The target is a type II toxin-antitoxin system RelE/ParE family toxin from Dyadobacter.

Target sequence: MARINWSEEARQDLDTIFLRLNSESLSYSKKWINDVFSKIELLEKFPNMGRTVPETRLTSIREILVGKYRVIYNVAKNNVIEIMAIRHSLRPLSEF

Starting nanobody binder, numbered sequentially along the chain: EVQLLESGGGLVQPGGSLRLSCAASGFTFSSYEMSWVRQAPGKGPEWVSGIFPLGFIKYYADSVKGRFTISRDNSKNTLYLQMNSLRAEDTAVYYCAKIPRGSSDGDIDYRGQGTLVTVSS

Co-folded model of the target and the binder:
């Protein structure tokens, strides 16, 4: 099984999104967070389950959707999955 | 066997501070959302604050935002609640609570025996 590593940017993204959702509904924000963690657990078993991110043209950079957000990750060497960023699905990637 | 042991309660004047601790054992502490719940005499339980496994996602009841800070040290299996600017209405027994994985509705698996906080002038 792969190890999960959260980048500092992804941690900040997760916190920012949680606070935004929580301003509307704590229950929904907790459900969203739990869905994120649940899908990240699946990545440990299935690192390539996410789709490639077209903007990067790199097969190792992938994404999964949780609600309206893209969780962008890298399938790195040594059986490591790096959670790189979380972006709203309606926003294009400006930079990697 | 899951054990949650709260400490740090006591008598304090309004405006004072206390830090509560909860020593956890019998489960993989770092894998679970943890929470503080309080119950004032003669009242139902009131949810206070929660913290997710990684320790950087936290949330608070409106009545304590800006005054209380939840934290955890996963290397020591310990949950904390820093309580500042205490008010008489904060008087309650405070319980450390383990949240079932995936719960979004405030369910509690286990709670400790509690520690009493009394705020009185």
């Amino acid at each position: 099984m792969a190890r999960i590593n959260w980048s500092e940017e992804a941690r900040q993204d997760l916190d920012t999104i949680f606070l935004r959702l929580n301003s509307e509904s704590l229950s929904y924000s907790k459900k969203w967070i739990n869905d994120v963690f649940s899908k990240i657990e699946l990545l440990e078993k299935f690192p390539n389950m996410g789709r490639t991110v077209p903007e990067t043209r790199l097969t190792s950079i992938r994404e999964i959707l949780v609600g309206k957000y893209r969780v962008i990750y890298n399938v790195a060497k040594n059986n490591v999955i790096e959670i790189m960023a979380i972006r709203h699905s309606l926003r294009p990637l400006s930079e990697f | 066997e899951v054990q949650l042991l709260e400490s740090g309660g006591g008598l304090v004047q309004p405006g004072g501070s206390l830090r509560l601790s909860c020593a956890a054992s019998g489960f993989t502490f770092s894998s679970y959302e943890m929470s503080w719940v309080r119950q004032a005499p003669g009242k139902g339980p009131e949810w206070v604050s929660g913290i997710f496994p990684l320790g950087f996602i936290k949330y608070y009841a409106d009545s304590v935002k800006g005054r209380f800070t939840i934290s955890r040290d996963n290397s020591k299996n310990t949950l904390y609640l820093q309580m500042n600017s205490l008010r008489a209405e904060d008087t309650a027994v405070y319980y450390c609570a383990k949240i079932p994985r995936g719960s979004s509705d405030g369910d509690i698996d286990y709670r400790g025996q509690g520690t009493l906080v009394t705020v009185s002038s």

All structures and effects on binding described here come from computation, not experiment.

## Candidate 1: S103G

S103G removes the side chain of CDR3 Ser103, whose backbone hydrogen-bonds to target Asn34. The edit seems to diminish predicted affinity sharply, and the starting design remains the reference. No reliable complex emerges, perhaps because glycine makes the loop too flexible.

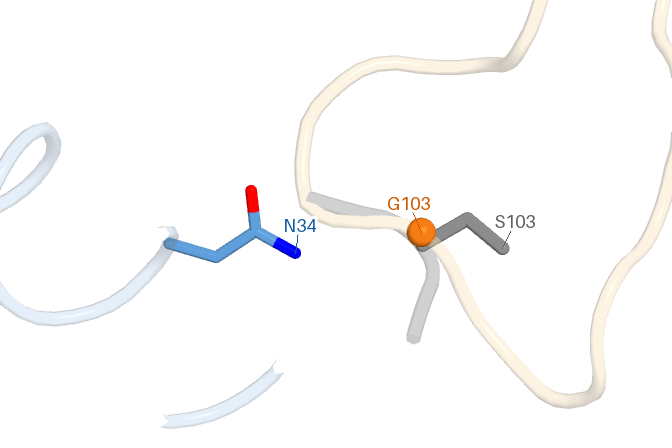
S103G overlaid on the reference pose near target Asn34, with the old residue gray, the new one orange and the target blue. Each close-up shows one of several predicted models, with close polar atoms joined by dashes; the discussion ignores those that don't recur across predictions.

## Candidate 2: L54V/I57V

L54V/I57V shortens two CDR2 side chains: Leu54 grazes target Trp6 and Phe37, while Ile57 rests against target Leu14, Asp15 and Phe18. Predicted binding improves, and this candidate becomes the reference.

Val54 settles against target Phe37 and Val57 adds target Ile33 to its partners, although binder Phe52 loses target Lys30. Smaller side chains may seat the loop more snugly against the helices, but neither edit can be credited alone.

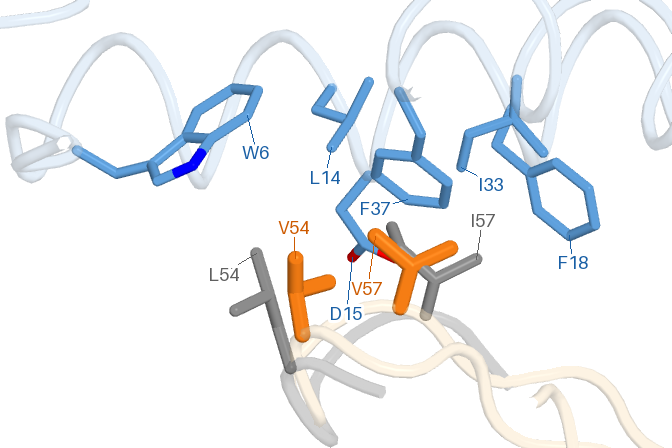
L54V/I57V with target Trp6, Leu14, Asp15, Phe18, Ile33 and Phe37.

## Candidate 3: P53T/S104R

P53T/S104R replaces CDR2 Pro53, which skims target Phe37, and CDR3 Ser104, which contacts target Ser27, Lys30 and Lys31. The pair is of interest because it impairs modelled binding, and it is dropped. Thr53 remains peripheral, while Arg104 keeps only target Lys31. Repulsion between these two positive side chains may contribute.

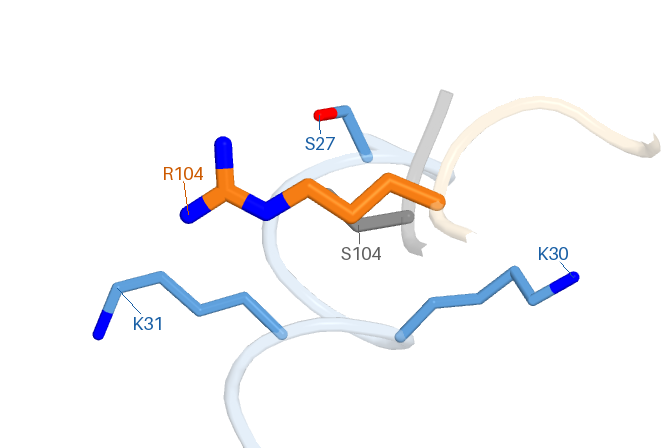
S104R with target Ser27, Lys30 and Lys31.

## Candidate 4: F56I/V57I

F56I/V57I alters CDR2, where Phe56 meets target Trp6, Arg11 and Leu14, and Val57 meets target Leu14, Asp15, Phe18 and Ile33. Set against the reference, the variant is a far weaker predicted binder and is discarded. It cannot be placed with confidence, so loss of aromatic packing is only a possible cause.

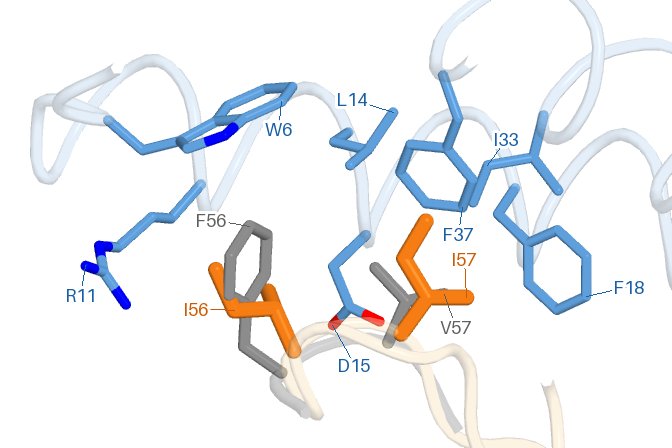
F56I/V57I overlaid on the reference pose near target Trp6, Arg11, Leu14 and Phe18.

## Candidate 5: F56W/S104T

F56W/S104T enlarges binder Phe56, beside target Trp6, Arg11 and Leu14, and binder Ser104, beside target Ser27, Lys30 and Lys31. The pair seems to enhance computed affinity, and both edits enter the reference.

Both positions keep their partners, and Trp56 adds a hydrogen bond to the backbone of target Arg11. Tryptophan offers a ring NH that phenylalanine lacks, which plausibly helps, though Thr104 may also contribute.

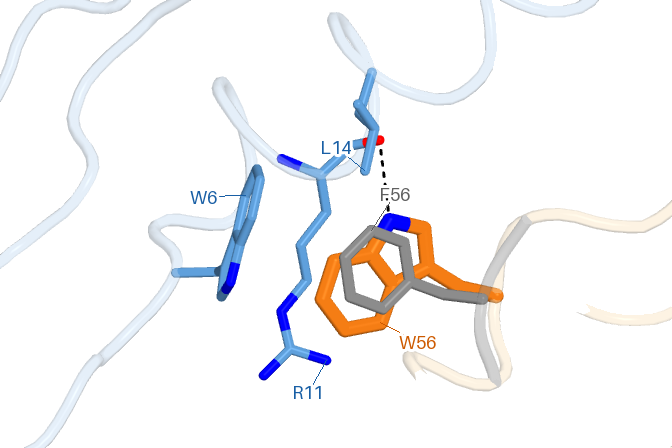
F56W with target Trp6, Arg11 and Leu14.

## Candidate 6: S103G

S103G recurs in the updated CDR3, where the Ser103 backbone still bonds to target Asn34. The prediction is a large regression from the reference, and serine stays.

The bond disappears, and binder Thr104 loses target Ser27, Lys30 and Lys31. Since glycine has the same backbone groups, the serine side chain probably helps hold the loop in shape.

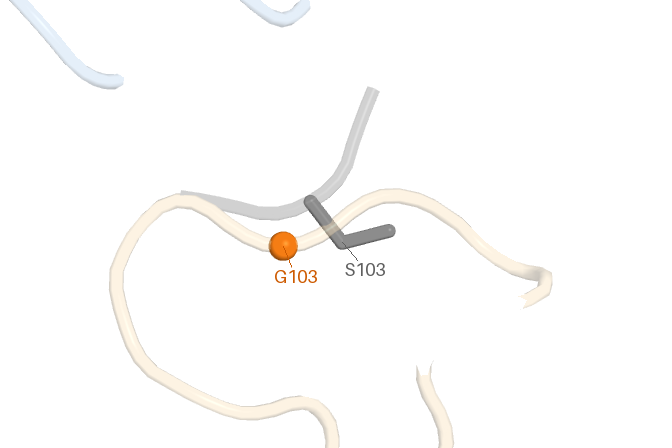
S103G, with no target residue near enough to draw.

## Candidate 7: W56D

W56D puts an acid in place of CDR2 Trp56, which lies against target Trp6, Arg11 and Leu14. The edit is notable for severely impairing predicted binding and is rejected. No dependable pose results. Aspartate could in principle pair with target Arg11, but probably cannot replace the ring's broad surface and hydrogen-bond donor.

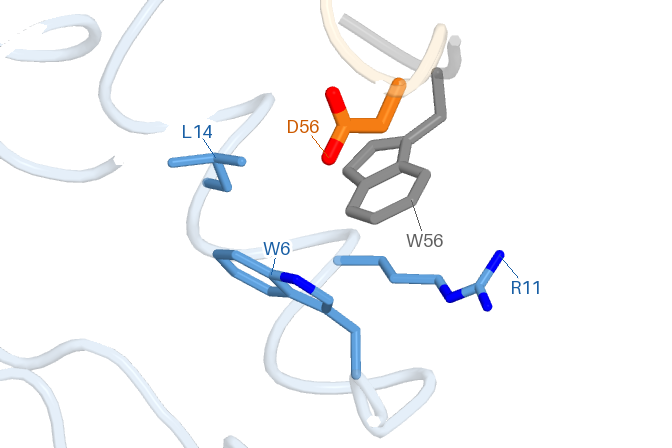
W56D overlaid on the reference pose near target Trp6, Arg11 and Leu14.

## Candidate 8: G106R

G106R adds a long side chain at CDR3 Gly106, which only brushes target Lys30. Compared with the reference, the variant is a much stronger predicted binder and takes its place.

Arg106 lies against target Leu26, and the backbone of binder Asp105 gains a hydrogen bond to target Lys30. That lysine loses its bond to binder Tyr59 and its contact with binder Thr104. The benefit likely comes from arginine's hydrocarbon stem covering the leucine and from a resettled loop, as no new salt bridge appears.

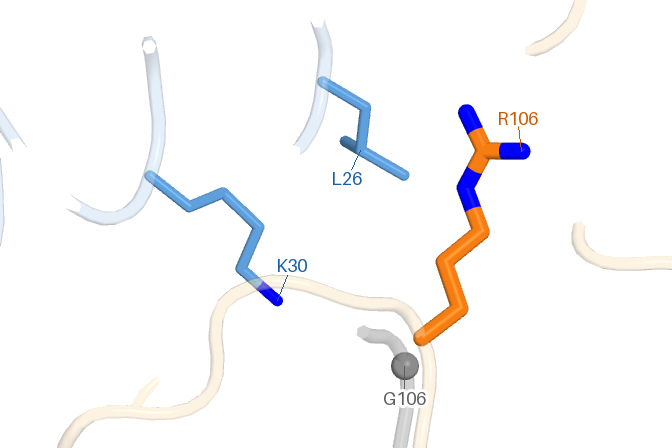
G106R with target Leu26 and Lys30.

## Candidate 9: Y59P/R101K

Y59P/R101K changes CDR2 Tyr59, which spans target Phe18 and Leu26, and CDR3 Arg101, which forms a salt bridge with target Glu41. The pair appears to lower modelled affinity and is not kept. Pro59 retains only target Phe18, and the shorter Lys101 finds no stable partner despite conserving the charge. Either loss could be responsible.

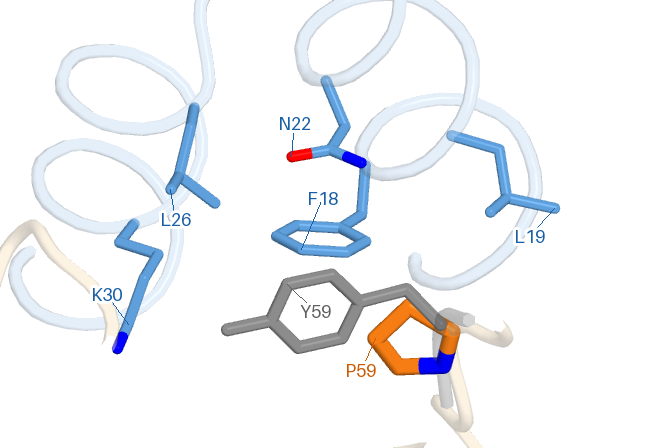
Y59P with target Phe18, Leu19, Asn22, Leu26 and Lys30.

## Candidate 10: S103P

S103P places proline at CDR3 Ser103, the backbone partner of target Asn34. Computed binding falls far below that of the reference, which stands. No credible complex is obtained. Proline removes the backbone NH and restricts torsion angles, so, like glycine, it may disfavor the loop shape that serine supports.

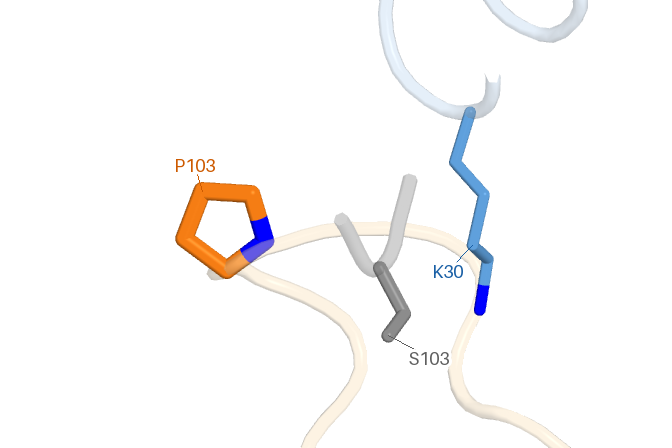
S103P overlaid on the reference pose near target Lys30.

## Candidate 11: V54E/D105N

V54E/D105N edits CDR2 Val54, which contacts target Phe37, and CDR3 Asp105, whose backbone bonds to target Lys30. The pair merits attention for weakening predicted binding and is set aside.

Both contacts persist, but binder Trp56 loses its hydrogen bond to target Arg11. A carboxylate beside the nonpolar target Phe37 may be costly, as may removing a negative charge near target Lys30.

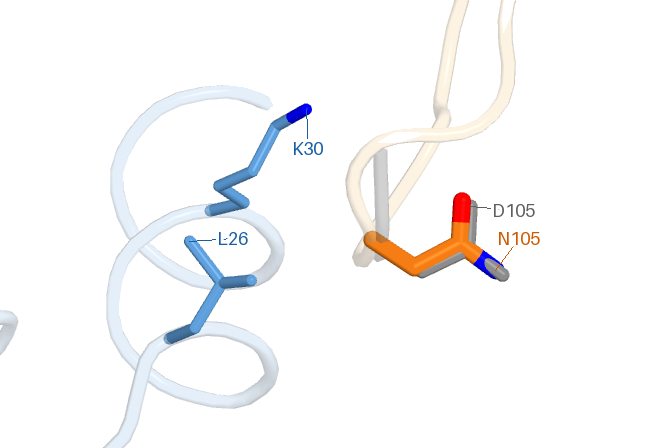
D105N with target Leu26 and Lys30.

## Candidate 12: F52V/G102F

F52V/G102F shrinks CDR2 Phe52, nestled among target Phe18, Ile33 and Phe37, and enlarges CDR3 Gly102, which grazes target Asn34. Beside the reference, the variant is expected to bind far more weakly and is discarded.

Val52 keeps only a glancing contact with target Ile33, while Phe102 gains packing and a backbone hydrogen bond with target Asn34. These gains probably cannot offset the vacated hydrophobic patch, although the edits are not tested separately.

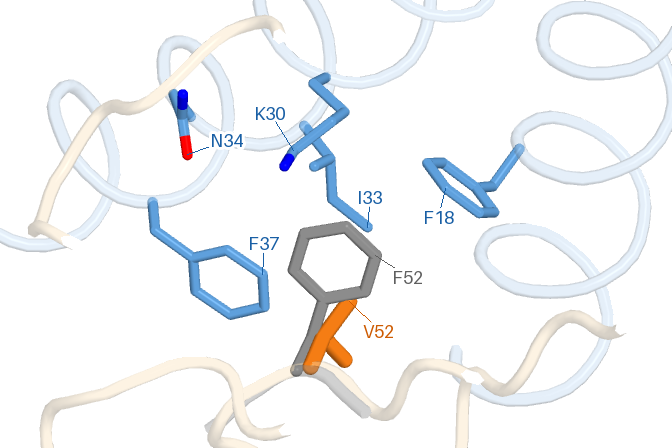
F52V with target Phe18, Lys30, Ile33, Asn34 and Phe37.

## Candidate 13: Y59L/R106G

Y59L/R106G replaces binder Tyr59, against target Phe18 and Leu26, and binder Arg106, against the same leucine. The pair seems to reduce predicted affinity greatly and is rejected.

Neither position now reaches target Leu26, and binder Asp105 loses its bond to target Lys30. Undoing G106R likely explains part of the decline, and the shorter Leu59 may add to it.

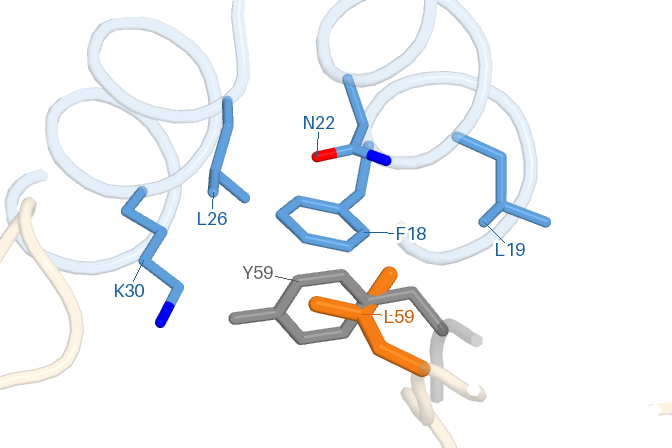
Y59L with target Phe18, Leu19, Asn22, Leu26 and Lys30.

## Candidate 14: T104N

T104N introduces an amide at CDR3 Thr104, which touches target Ser27 and Lys31. The modelled result is a regression from the reference, so threonine stays. Asn104 keeps target Lys31 and hydrogen-bonds to its backbone, but loses target Ser27. The extra bond apparently does not repay the loss of threonine's compact fit.

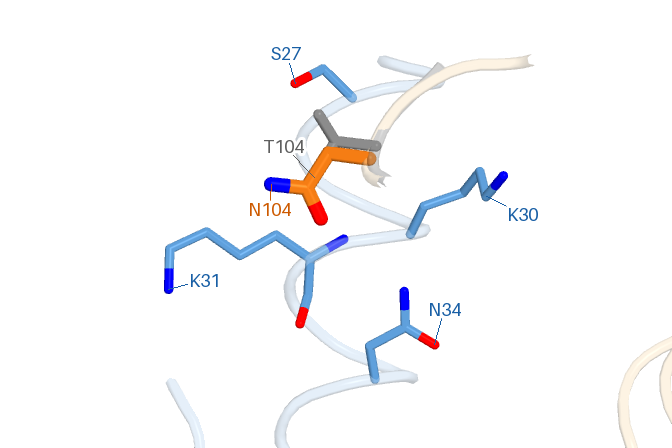
T104N with target Ser27, Lys30, Lys31 and Asn34.

## Candidate 15: F52P/D105N

F52P/D105N changes binder Phe52, which contacts target Phe18, Ile33 and Phe37, and binder Asp105, the backbone partner of target Lys30. The pair is noteworthy for strongly impairing computed binding and is dropped. The binding mode is unresolved. Because candidate 11 holds its pose with D105N, proline in place of the aromatic ring is the likelier cause.

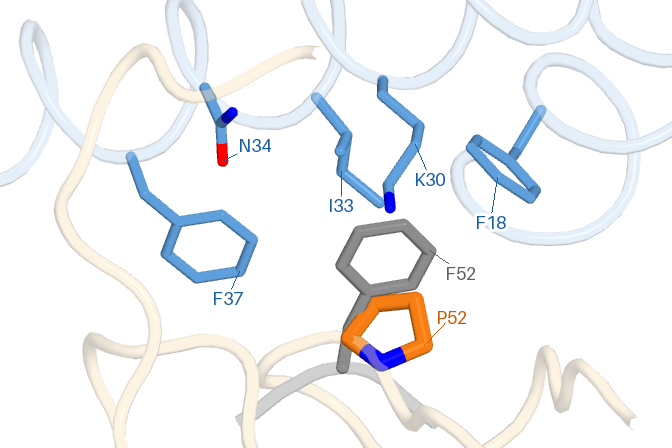
F52P overlaid on the reference pose near target Phe18, Ile33 and Phe37.

## Candidate 16: Y59F

Y59F removes only the hydroxyl of CDR2 Tyr59, which rests on target Phe18 and Leu26. Relative to the reference, the variant is a much weaker predicted binder and is not retained.

Like proline and leucine here, Phe59 keeps target Phe18 but misses Leu26, suggesting that tyrosine's full reach matters. The reference hydroxyl makes no hydrogen bond to the target, so the contacts do not fully explain so large an effect.

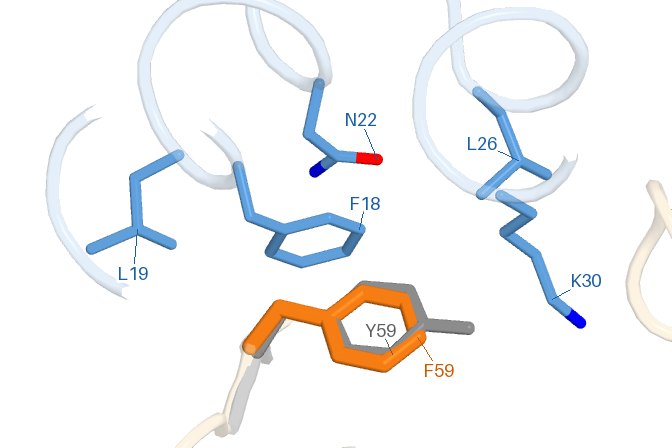
Y59F with target Phe18, Leu19, Asn22, Leu26 and Lys30.

## Candidate 17: W56F/V57I

W56F/V57I reverts binder Trp56, beside target Trp6, Arg11 and Leu14, and binder Val57, beside target Leu14, Asp15, Phe18 and Ile33. The pair seems to diminish predicted affinity, and the reference stands. Both positions keep their packing partners, but the bond to the target Arg11 backbone disappears. This supports a role for the tryptophan NH without isolating it.

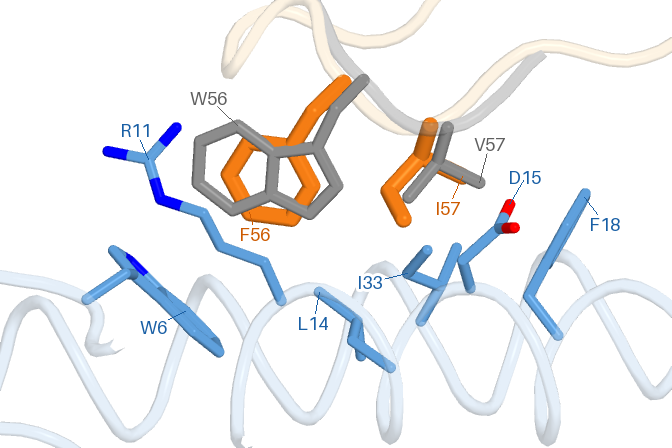
W56F/V57I with target Trp6, Arg11, Leu14, Asp15, Phe18 and Ile33.

## Candidate 18: V54F

V54F installs a ring at CDR2 Val54, which contacts target Phe37. Predicted binding declines from the reference, and valine is kept. Phe54 meets the same target residue and gains no other. The added bulk may fit less well, though the contacts give no clear reason.

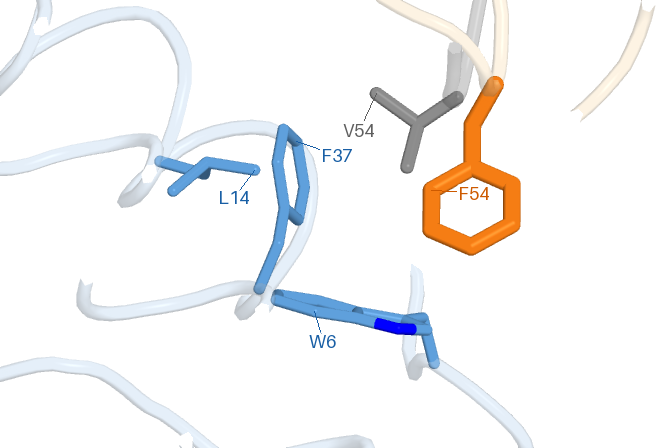
V54F with target Trp6, Leu14 and Phe37.

## Final design and target preferences

Candidate 8, carrying L54V/F56W/I57V/S104T/G106R, is the best overall. Its interface is modelled with confidence, and it is predicted to bind far better than the starting design.

Final sequence: EVQLLESGGGLVQPGGSLRLSCAASGFTFSSYEMSWVRQAPGKGPEWVSGIFPVGWVKYYADSVKGRFTISRDNSKNTLYLQMNSLRAEDTAVYYCAKIPRGSTDRDIDYRGQGTLVTVSS

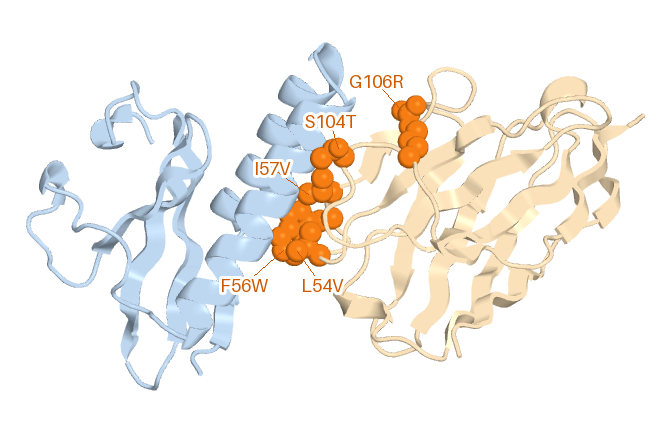
The final complex, with the target pale blue, the binder pale orange and the side chains that differ from the start as orange spheres.

The predictions favor a binder that covers the hydrophobic face of the target's helices with CDR2 aromatics. Phe52 sits on target Phe18, Ile33 and Phe37, and Tyr59 spans target Phe18 and Leu26. Trp56 covers target Trp6, Arg11 and Leu14 and bonds to the Arg11 backbone. Compact valines at binder positions 54 and 57 complete this surface.

Around it, the favored design keeps salt bridges from binder Glu33 (never edited) to target Lys30 and from binder Arg101 to target Glu41. In CDR3, it has backbone hydrogen bonds from Ser103 and Asp105 to target Asn34 and Lys30, a small threonine at 104, and a long arginine at 106 that reaches target Leu26.

The predictions disfavor glycine or proline at binder position 103, aspartate at 56, phenylalanine at 54 or 59, and asparagine at 104. Paired edits also argue, less directly, against losing the ring at 52, placing an acid at 54, shortening Arg101 to lysine, or bringing positive charge close to target Lys31.